# A two-helix minibinder on the Phe4, Asp24–Ile29 and Asp138 surface of a putative pre-16S rRNA nuclease

## The starting design and its seat on the target

The starting design was a 65-residue minibinder docked against a bacterial putative pre-16S rRNA nuclease, through two helices lying side by side on the target.

Target sequence: MTLFYGRILGIDYGSKRIGVAVSDPLKIISQGVGTLENDDRTFDRLKKIITEREIDLIVVGMPYTDDGGKGKKALEVDAFIESLIRTTDVGIVTWDESFSSVNAQRSFIDGGMKKKQRRQKQRVDEMAARLMLQDYLDHRPGG

Starting design sequence: SIERKEKILAILTSMFLGDIDYVEENEGDDSPEGREKKAETKAIIYALAEKIKELRREIRELKAQ

Backbone model:
């Protein structure tokens, strides 16, 4: 009996950097992959990940405001998703990440991390994607 | 305790991911022995998946108390 081999790609959008996480093919565990610069090559890099990791679903974090509306960041995510739809045939869903992003930032700050180091910022962005995707995996139907 | 459950979860997760790697790395081994080993490993993967899902649920419920 074959496993259904398809992984889920989790994306934590940022105006400068994008956090990336990928699930296992049974979609149980999220693993951080890294960060991408948000520049003219972003979508080419995402296409490569989608092909190489055999992605069959993309989950993009959506940073809703406290009242459930969309602020400036959420509108940027909408535009990013529109471009992503034009990049791949893989299905895309959104997941509320307002809680996960705050927790990831809090963890790094409480750990006394140096705020100016590039590796610290990459780890924050990567951790946010990993936690958002893990939350999706844990709470989606069939969980 | 939550700490003990998280330690067990880490072990099961490591086994789960390792077994998946094994199946993927040996996907092209079509020998009778290779097919049998992959089938046995897949059964273990499915069992681990269920145990991991259950343990993650238990931890979430305990943290919510």
């Amino acid at each position: 009996m074959t496993l259904f081999y398809g992984r889920i790609l989790g994306i934590d959008y940022g105006s400068k950097r994008i956090g990336v996480a990928v699930s296992d093919p049974l979609k149980i565990i999220s693993q951080g992959v890294g960060t991408l610069e948000n520049d003219d090559r972003t979508f080419d890099r995402l296409k490569k990940i989608i092909t190489e990791r055999e992605i069959d679903l993309i989950v993009v974090g959506m940073p809703y405001t406290d009242d459930g509306g969309k602020g400036k960041k959420a509108l940027e995510v909408d535009a990013f998703i529109e471009s992503l739809i034009r990049t791949t045939d893989v299905g895309i869903v959104t997941w509320d990440e307002s809680f996960s992003s705050v927790n990831a930032q809090r963890s790094f700050i409480d750990g006394g991390m140096k705020k100016k180091q590039r590796r610290q910022k990459q780890r924050v962005d990567e951790m946010a994607a990993r936690l958002m995707l893990q939350d999706y995996l844990d709470h989606r139907p069939g969980g | 305790s939550i700490e003990r459950k998280e330690k067990i979860l880490a072990i099961l997760t490591s086994m789960f991911l390792g077994d998946i790697d094994y199946v993927e790395e040996n996907e092209g081994d079509d020998s009778p022995e290779g097919r049998e080993k992959k089938a046995e490993t897949k059964a273990i993967i499915y069992a681990l998946a269920e145990k991991i899902k259950e343990l993650r649920r238990e931890i979430r419920e305990l943290k919510a108390q």

Helix 1 of the binder supplied Thr13, Phe16, Leu17, Ile20 and Glu24. Phe16 sat at the centre, against the target's Asp24, Leu26, Ile28 and Ile29; Leu17 covered the target's Ile29 and Gln31, and Glu24 formed a salt bridge with the target's Arg7. Helix 2 began its contacts at Lys42, near the target's N-terminus, continued through Ile45, Tyr46, Ala49, Ile52 and Lys53 over the target's Leu26 and Ile28, and ended with Arg56 and Arg60, both paired with the target's Asp138.

Nothing here was tested at the bench: the structures, and every effect on binding, are a model's predictions. Each variant was compared with the running best, which at the outset was the starting design.

## Position 16 and the start of the helix 2 face

Incorporating Phe16→His/Ile45→Val was predicted to reduce affinity, by a large margin. Phe16 had covered the target's Asp24, Leu26, Ile28 and Ile29, and Ile45 had touched the target's Leu26. The model found no dependable placement for the variant, so its new contacts are unknown. Histidine is smaller and more polar than phenylalanine, which may suit this largely greasy patch poorly, but the two changes were not separated. The starting design stayed the running best.

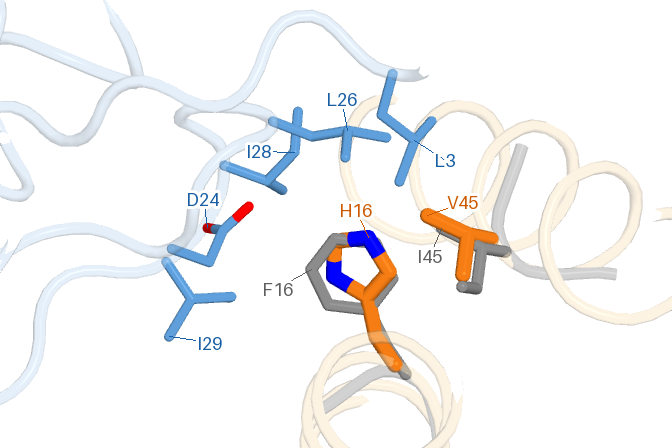
Phe16→His/Ile45→Val laid onto the earlier design's pose, with the old side chains in gray, the new ones in orange, and the target's Leu3, Asp24, Leu26, Ile28 and Ile29 in blue. In every panel, a dashed line is a polar contact in that particular model; the text counts only contacts that most of the models share.

Flagging Lys42→Gln — predicted to be probably much looser than the running best. In helix 2, the Lys42 side chain had hydrogen-bonded to the backbone of the target's Met1 and lain along the target's Leu3. The variant's placement was not resolved. Glutamine is shorter than lysine and uncharged, so it may have lost that reach without offering a greasy surface instead. The change was not kept.

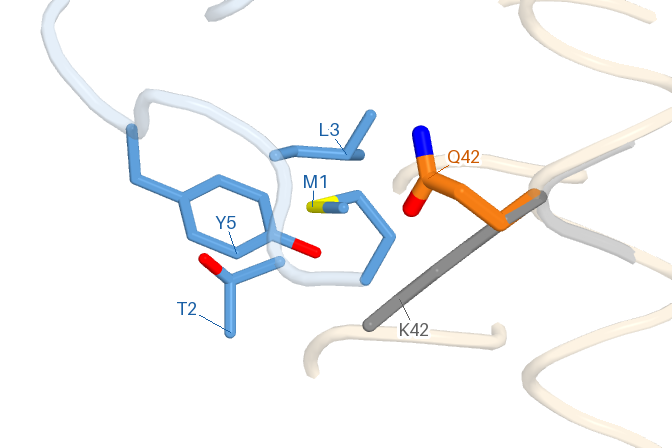
Lys42→Gln laid onto the earlier design's pose, beside the target's Met1, Thr2, Leu3 and Tyr5.

Consider Phe16→Tyr/Lys42→Leu. Relative to the running best, the predicted affinity of this binder for the target was raised. Tyr16 kept all of Phe16's contacts and added a hydrogen bond to the target's Asp24. Leu42 gave up the lysine's hydrogen bond and its contact with Leu3, and instead met the target's Met1 and Phe4. Glu24 also gained contact with Phe4, while Ala49 lost the target's Ile28. A ring that is both greasy and able to hydrogen-bond plausibly suits position 16, though the gain belongs to the pair. Tyr16 and Leu42 were carried forward in the new running best.

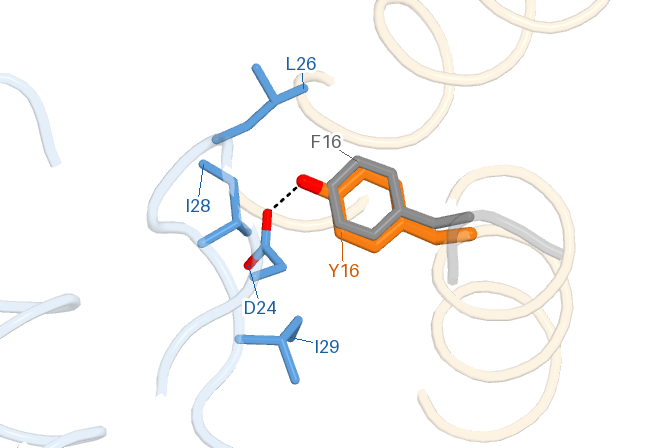
Phe16→Tyr beside the target's Asp24, Leu26, Ile28 and Ile29.

Following Tyr16→His/Tyr46→Arg/Ile52→Val, the complex with the target was predicted to be far less stable. Tyr16 had held the target's Asp24 and its greasy neighbours, Tyr46 had rested on Leu26, and Ile52 on Ile28. The new arrangement could not be read with any confidence. Putting a charged arginine where a tyrosine had met Leu26 may have hurt, but three changes came together and none can be singled out. The running best was unchanged.

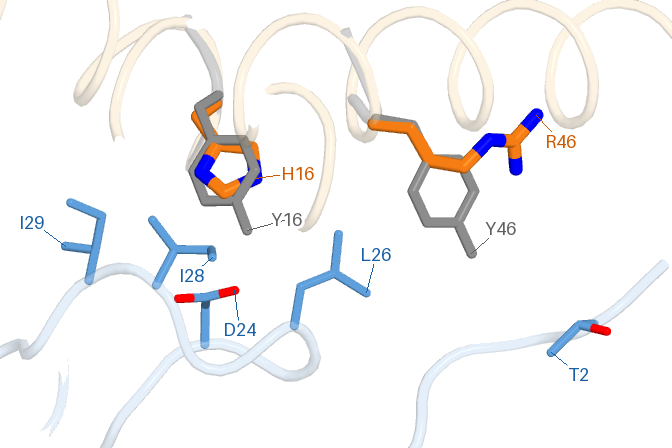
Tyr16→His and Tyr46→Arg laid onto the earlier design's pose, beside the target's Thr2, Asp24, Leu26, Ile28 and Ile29.

## Position 17 and its neighbors

The modelled interface with the target after Leu17→Asn/Tyr46→Trp was plausibly much less stable. Leu17, one residue along helix 1 from Tyr16, had covered the target's Ile29 and Gln31; Tyr46 had lain on Leu26. The model gave no trustworthy contacts for either replacement. Asparagine is polar and probably a poor partner for Ile29, yet the tryptophan may have contributed too. Neither change was retained.

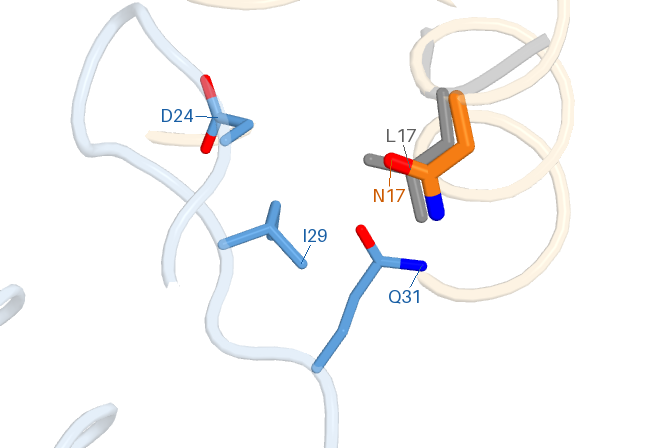
Leu17→Asn laid onto the earlier design's pose, beside the target's Asp24, Ile29 and Gln31.

Summary line: Leu17→Thr/Leu42→Phe and predicted binding to the target. Direction: steeply downward. Here the contacts could be read. Thr17 only grazed the target's Ile29 and Gln31, which Leu17 had covered well. Phe42 still lay on Phe4 but exchanged Met1 for Leu3, and Ala49 regained Ile28. Threonine's smaller side chain probably left Ile29 less well covered, although the phenylalanine was not tested apart from it. Leu17 and Leu42 remained.

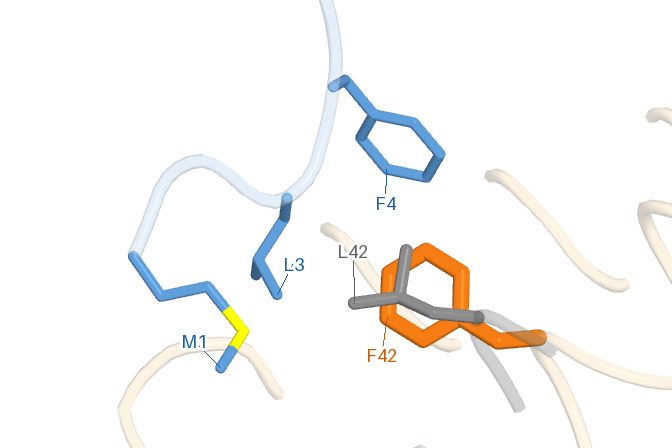
Leu42→Phe beside the target's Met1, Leu3 and Phe4.

Incorporating Glu24→Lys/Leu42→Met/Arg60→Asn was predicted to reduce affinity greatly. Glu24, near the end of helix 1, had paired with the target's Arg7 and lain against Phe4; Leu42 had met Met1 and Phe4; Arg60, far along helix 2, had bridged to Asp138. No settled placement emerged for the variant. Lysine would set a positive charge near Arg7, and asparagine cannot form a salt bridge with Asp138, so lost charge pairing is a likely but unproven cause. All three changes were dropped.

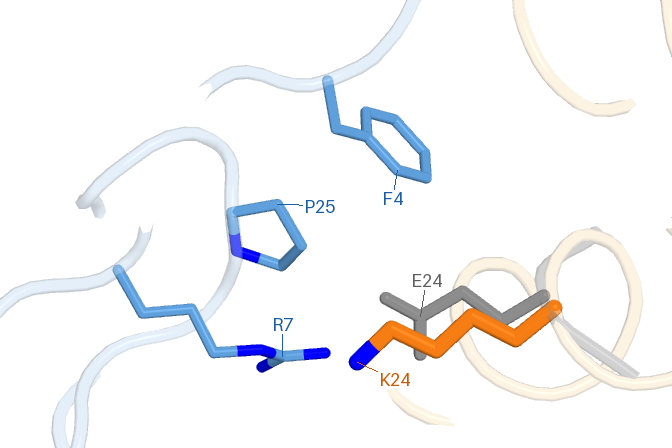
Glu24→Lys laid onto the earlier design's pose, beside the target's Phe4, Arg7 and Pro25.

## Outward-facing positions and the Asp24 contact

Flagging Lys7→Met/Glu36→Arg/Arg57→Lys — predicted to be probably tighter than the running best. Position 7 lies early in helix 1, and positions 36 and 57 lie in helix 2. None had a lasting contact with the target before the changes, and none gained one. The contacts therefore do not explain the improvement, nor show which change mattered. Met7, Arg36 and Lys57 joined Tyr16 and Leu42 in the running best.

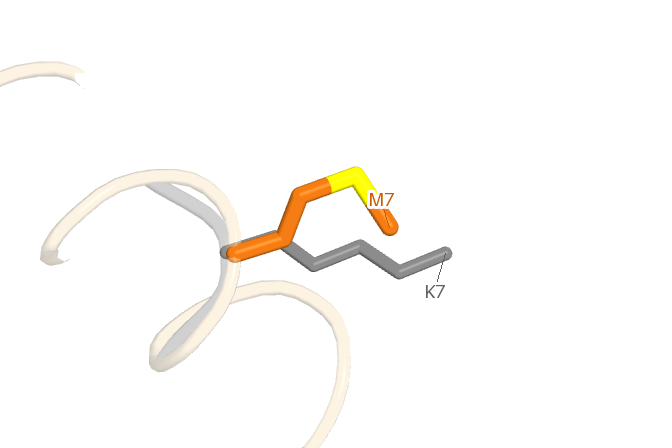
Lys7→Met, with no target residue close enough to be drawn.

Consider Tyr16→Leu/Glu24→Tyr. Relative to the running best, the predicted affinity of this binder for the target was lowered. Leu16 kept only the target's Ile29, losing the hydrogen bond to Asp24 and the cover over Asp24, Leu26 and Ile28. Tyr24 left Phe4 and Arg7 for the target's Tyr5 and Pro25, with a hydrogen bond to the target's Glu54. Around them, Ile20 and Ile45 gained Leu26, but Ile20 lost Phe4 and Pro25, and Leu42 lost Phe4. Leucine has neither ring nor hydroxyl, which may explain part of the loss. The running best kept Tyr16 and Glu24.

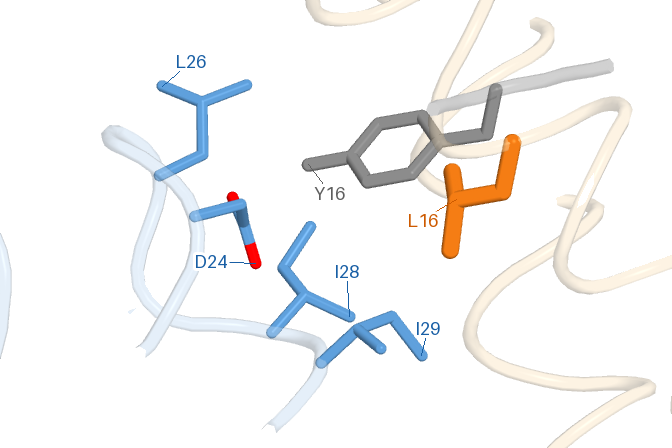
Tyr16→Leu beside the target's Asp24, Leu26, Ile28 and Ile29.

Following Tyr16→Met/Leu17→Phe, the complex with the target was predicted to be far less stable. The pair being replaced had covered the target's surface from Asp24 to Gln31, with Tyr16 also hydrogen-bonded to Asp24. The variant's own contacts were too uncertain to describe. Methionine is greasy but lacks tyrosine's hydroxyl, a possible cost beside Asp24; the bulkier Phe17 may equally be at fault. Both original residues stayed.

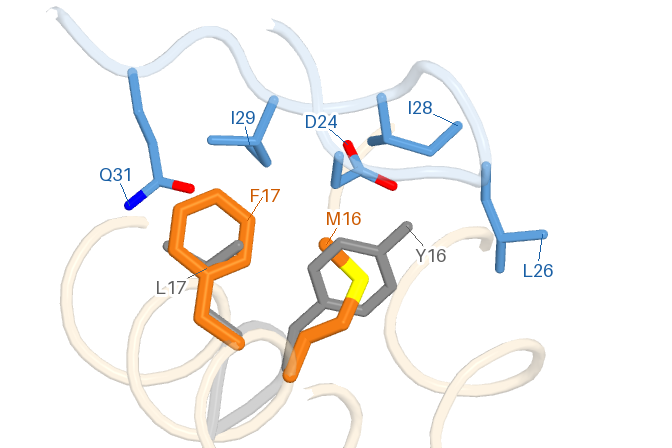
Tyr16→Met and Leu17→Phe laid onto the earlier design's pose, beside the target's Asp24, Leu26, Ile28, Ile29 and Gln31.

The modelled interface with the target after Met15→Lys was plausibly more stable. Residue 15 sits next to Tyr16 in helix 1, yet neither the methionine nor the lysine kept a steady contact with the target. This change was made alone, so the gain is its own, but the contacts offer no reason for it. Lys15 was carried forward.

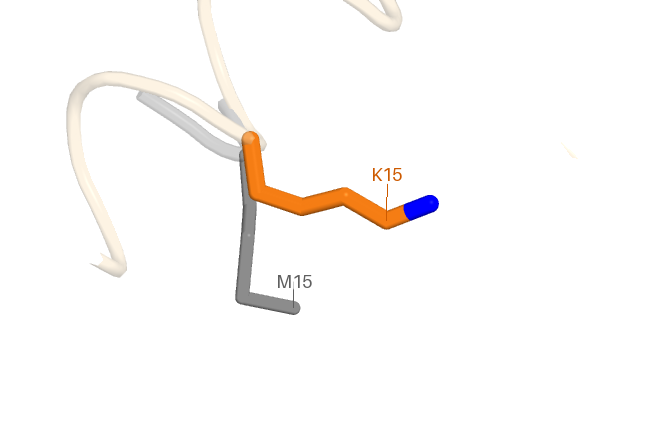
Met15→Lys, with no target residue close enough to be drawn.

Summary line: Tyr16→Asp and predicted binding to the target. Direction: steeply downward. Tyr16 had combined a hydrogen bond to the target's Asp24 with cover over Leu26, Ile28 and Ile29. The aspartate's placement was not resolved. It is small, and its negative charge would probably be unwelcome near Asp24. With no other change present, the drop can be assigned to position 16. Tyr16 was kept.

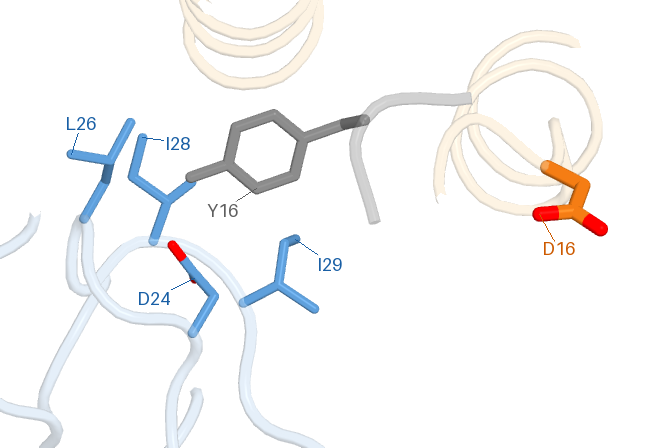
Tyr16→Asp laid onto the earlier design's pose, beside the target's Asp24, Leu26, Ile28 and Ile29.

## Position 24, facing Phe4 and Arg7

Incorporating Glu24→Leu was predicted not to alter affinity appreciably. Glu24 had touched the target's Phe4 and formed a salt bridge with Arg7; Leu24 kept the first and lost the second. Leucine's greasy side chain may have made up for the missing charge pair against Phe4. Without a clear gain, the running best kept Glu24.

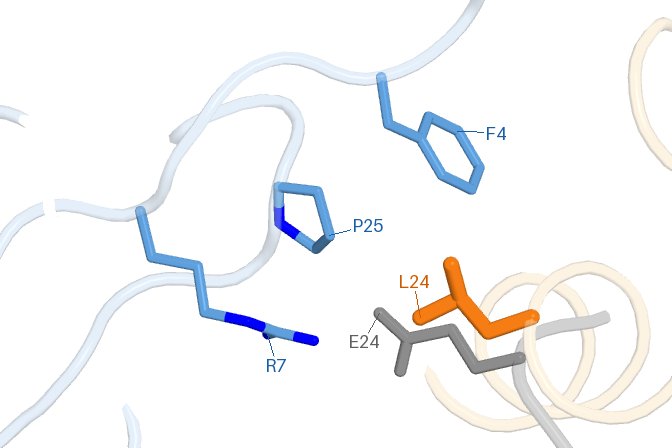
Glu24→Leu beside the target's Phe4, Arg7 and Pro25.

Flagging Leu17→Ala/Glu24→Met — predicted to be probably looser than the running best. Ala17 lost the target's Ile29 and only brushed Gln31. Met24 stayed on Phe4 without the salt bridge to Arg7. Elsewhere, Arg56 gained packing against Asp138, while Leu42 lost Phe4. Alanine is probably too small to fill leucine's place, though Met24 shared in the result. Neither change was kept.

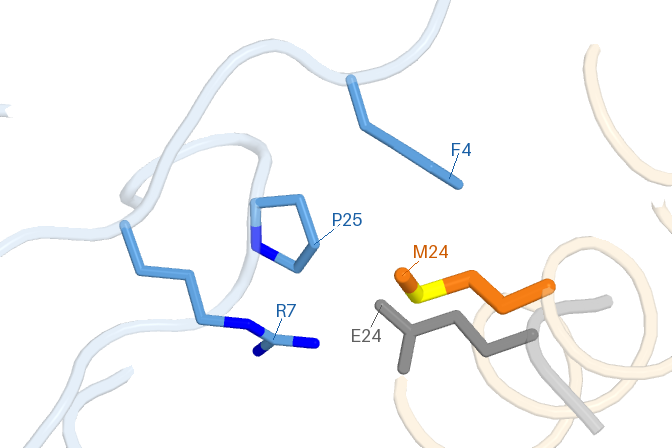
Glu24→Met beside the target's Phe4, Arg7 and Pro25.

## The middle of helix 2 and the Asp138 end

Consider Thr13→Asn/Ile45→Val/Tyr46→Glu. Relative to the running best, the predicted affinity of this binder for the target was lowered sharply. Asn13 still lay against the target's Ile29. Val45 kept a faint touch on Leu26 but lost the one on Phe4, and Glu46 had no steady contact where Tyr46 had covered Leu26. Arg56 gained packing on Asp138. A charged glutamate is a likely poor match for Leu26, but the three changes were not separated. The running best stood.

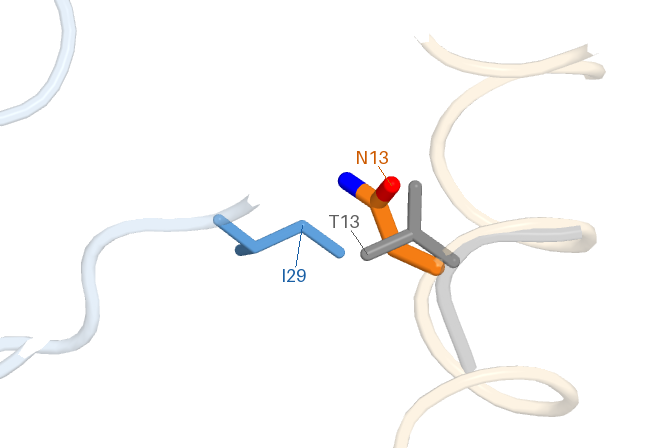
Thr13→Asn beside the target's Ile29.

Following Val23→Ser/Ile52→Arg, the complex with the target was predicted to be far less stable. Val23, in helix 1, had rested against the target's Phe4; Ile52, in helix 2, had lightly touched Ile28 and Ile29. The variant's contacts could not be determined. Both changes put polar or charged groups near greasy target residues, a plausible cause that cannot be divided between them. Val23 and Ile52 remained.

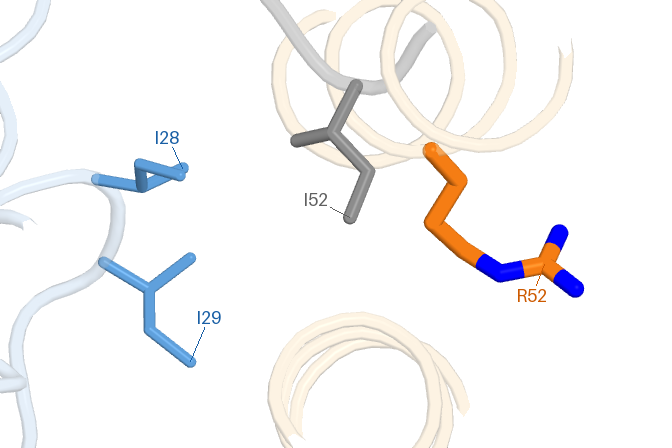
Ile52→Arg beside the target's Ile28 and Ile29.

The modelled interface with the target after Thr13→Val/Leu17→Gln/Arg56→Met was plausibly much less stable. Val13 left the target's Ile29 for a faint touch on Gln31. Gln17 hydrogen-bonded to Gln31 but also lost Ile29. Met56 gave up Gln134 and the salt bridge to Asp138 for slight contacts with Ile29, Ser30 and Arg130. Ile52 gained Ile29, and Tyr16 lost Ile28. The lost charge pair probably mattered, alongside the other two changes. None was adopted.

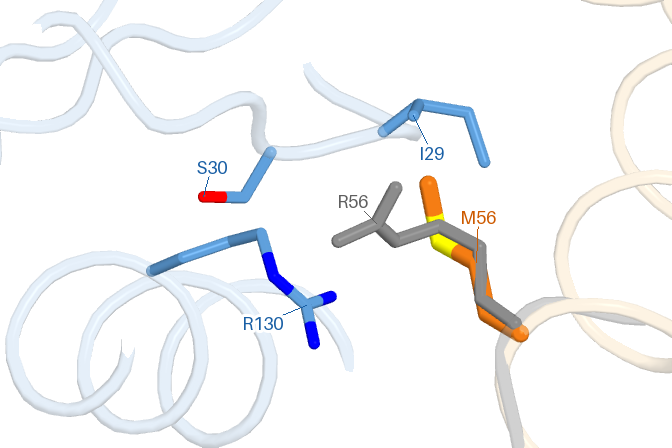
Arg56→Met with the old binder laid onto the new pose, beside the target's Ile29, Ser30 and Arg130.

Summary line: Leu17→Val/Ile52→Val/Arg56→Trp and predicted binding to the target. Direction: steeply downward. Val17 kept the target's Gln31 but not Ile29, which Thr13 lost as well. Val52 retained its predecessor's light touches on Ile28 and Ile29. Trp56 hydrogen-bonded to Asp138 and lay against it, but lost Gln134. Neutral tryptophan cannot replace arginine's salt bridge, which may explain some of the fall; the shorter Val17 may explain more. The running best was unchanged.

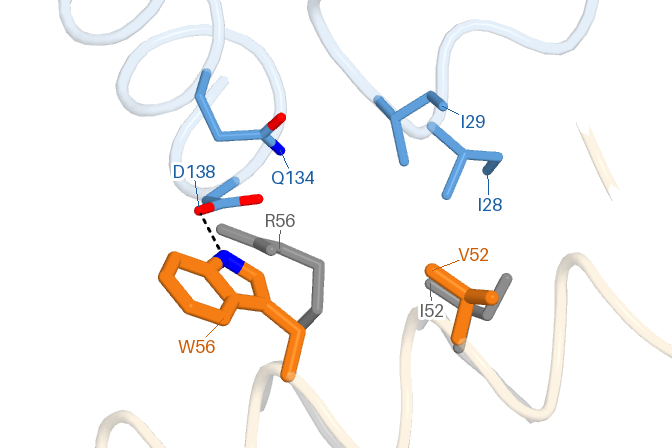
Arg56→Trp and Ile52→Val beside the target's Ile28, Ile29, Gln134 and Asp138.

## The final design

The overall best was the running best that had gained Lys15. It differs from the start by Lys7→Met, Met15→Lys, Phe16→Tyr, Glu36→Arg, Lys42→Leu and Arg57→Lys, and was predicted to bind far better than the starting design.

Final design sequence: SIERKEMILAILTSKYLGDIDYVEENEGDDSPEGRRKKAETLAIIYALAEKIKELRKEIRELKAQ

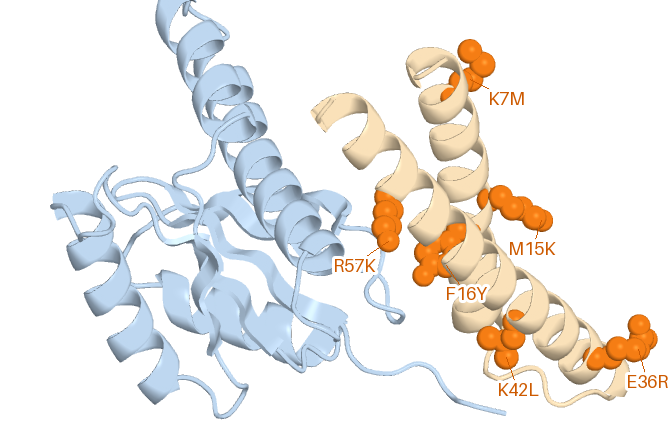
The whole final complex, with the target in pale blue, the binder in pale orange, and the side chains that differ from the start as orange spheres.

## What this target wants from a binder

The predictions favor a tyrosine at binder position 16, greasy enough for the target's Leu26, Ile28 and Ile29 and able to hydrogen-bond to Asp24. Aspartate alone was strongly disfavored there; histidine, leucine and methionine also fell, but in company. At position 17 they favor leucine over Ile29 and Gln31: every set that replaced it lost ground, though none tested it alone.

Near the target's Phe4, Leu42 belonged to an improving pair, and glutamine in place of the original lysine was strongly disfavored. Position 24 appears to accept glutamate or leucine; lysine, facing Arg7, is best avoided, with the caution that it was tried only alongside other changes. Tyr46 seems well matched to Leu26, and the sets that put arginine, glutamate or tryptophan there all fell far.

At the far end of helix 2, the predictions favor keeping Arg56 and Arg60 for the negative charge of Asp138, though their replacements were never isolated. Positions 13, 23, 45 and 52 remain unsettled for the same reason. Away from the contacts, changes at 7, 36 and 57 together, and at 15 alone, were predicted to help for reasons the interface does not reveal, so residues that do not touch the target still deserve attention.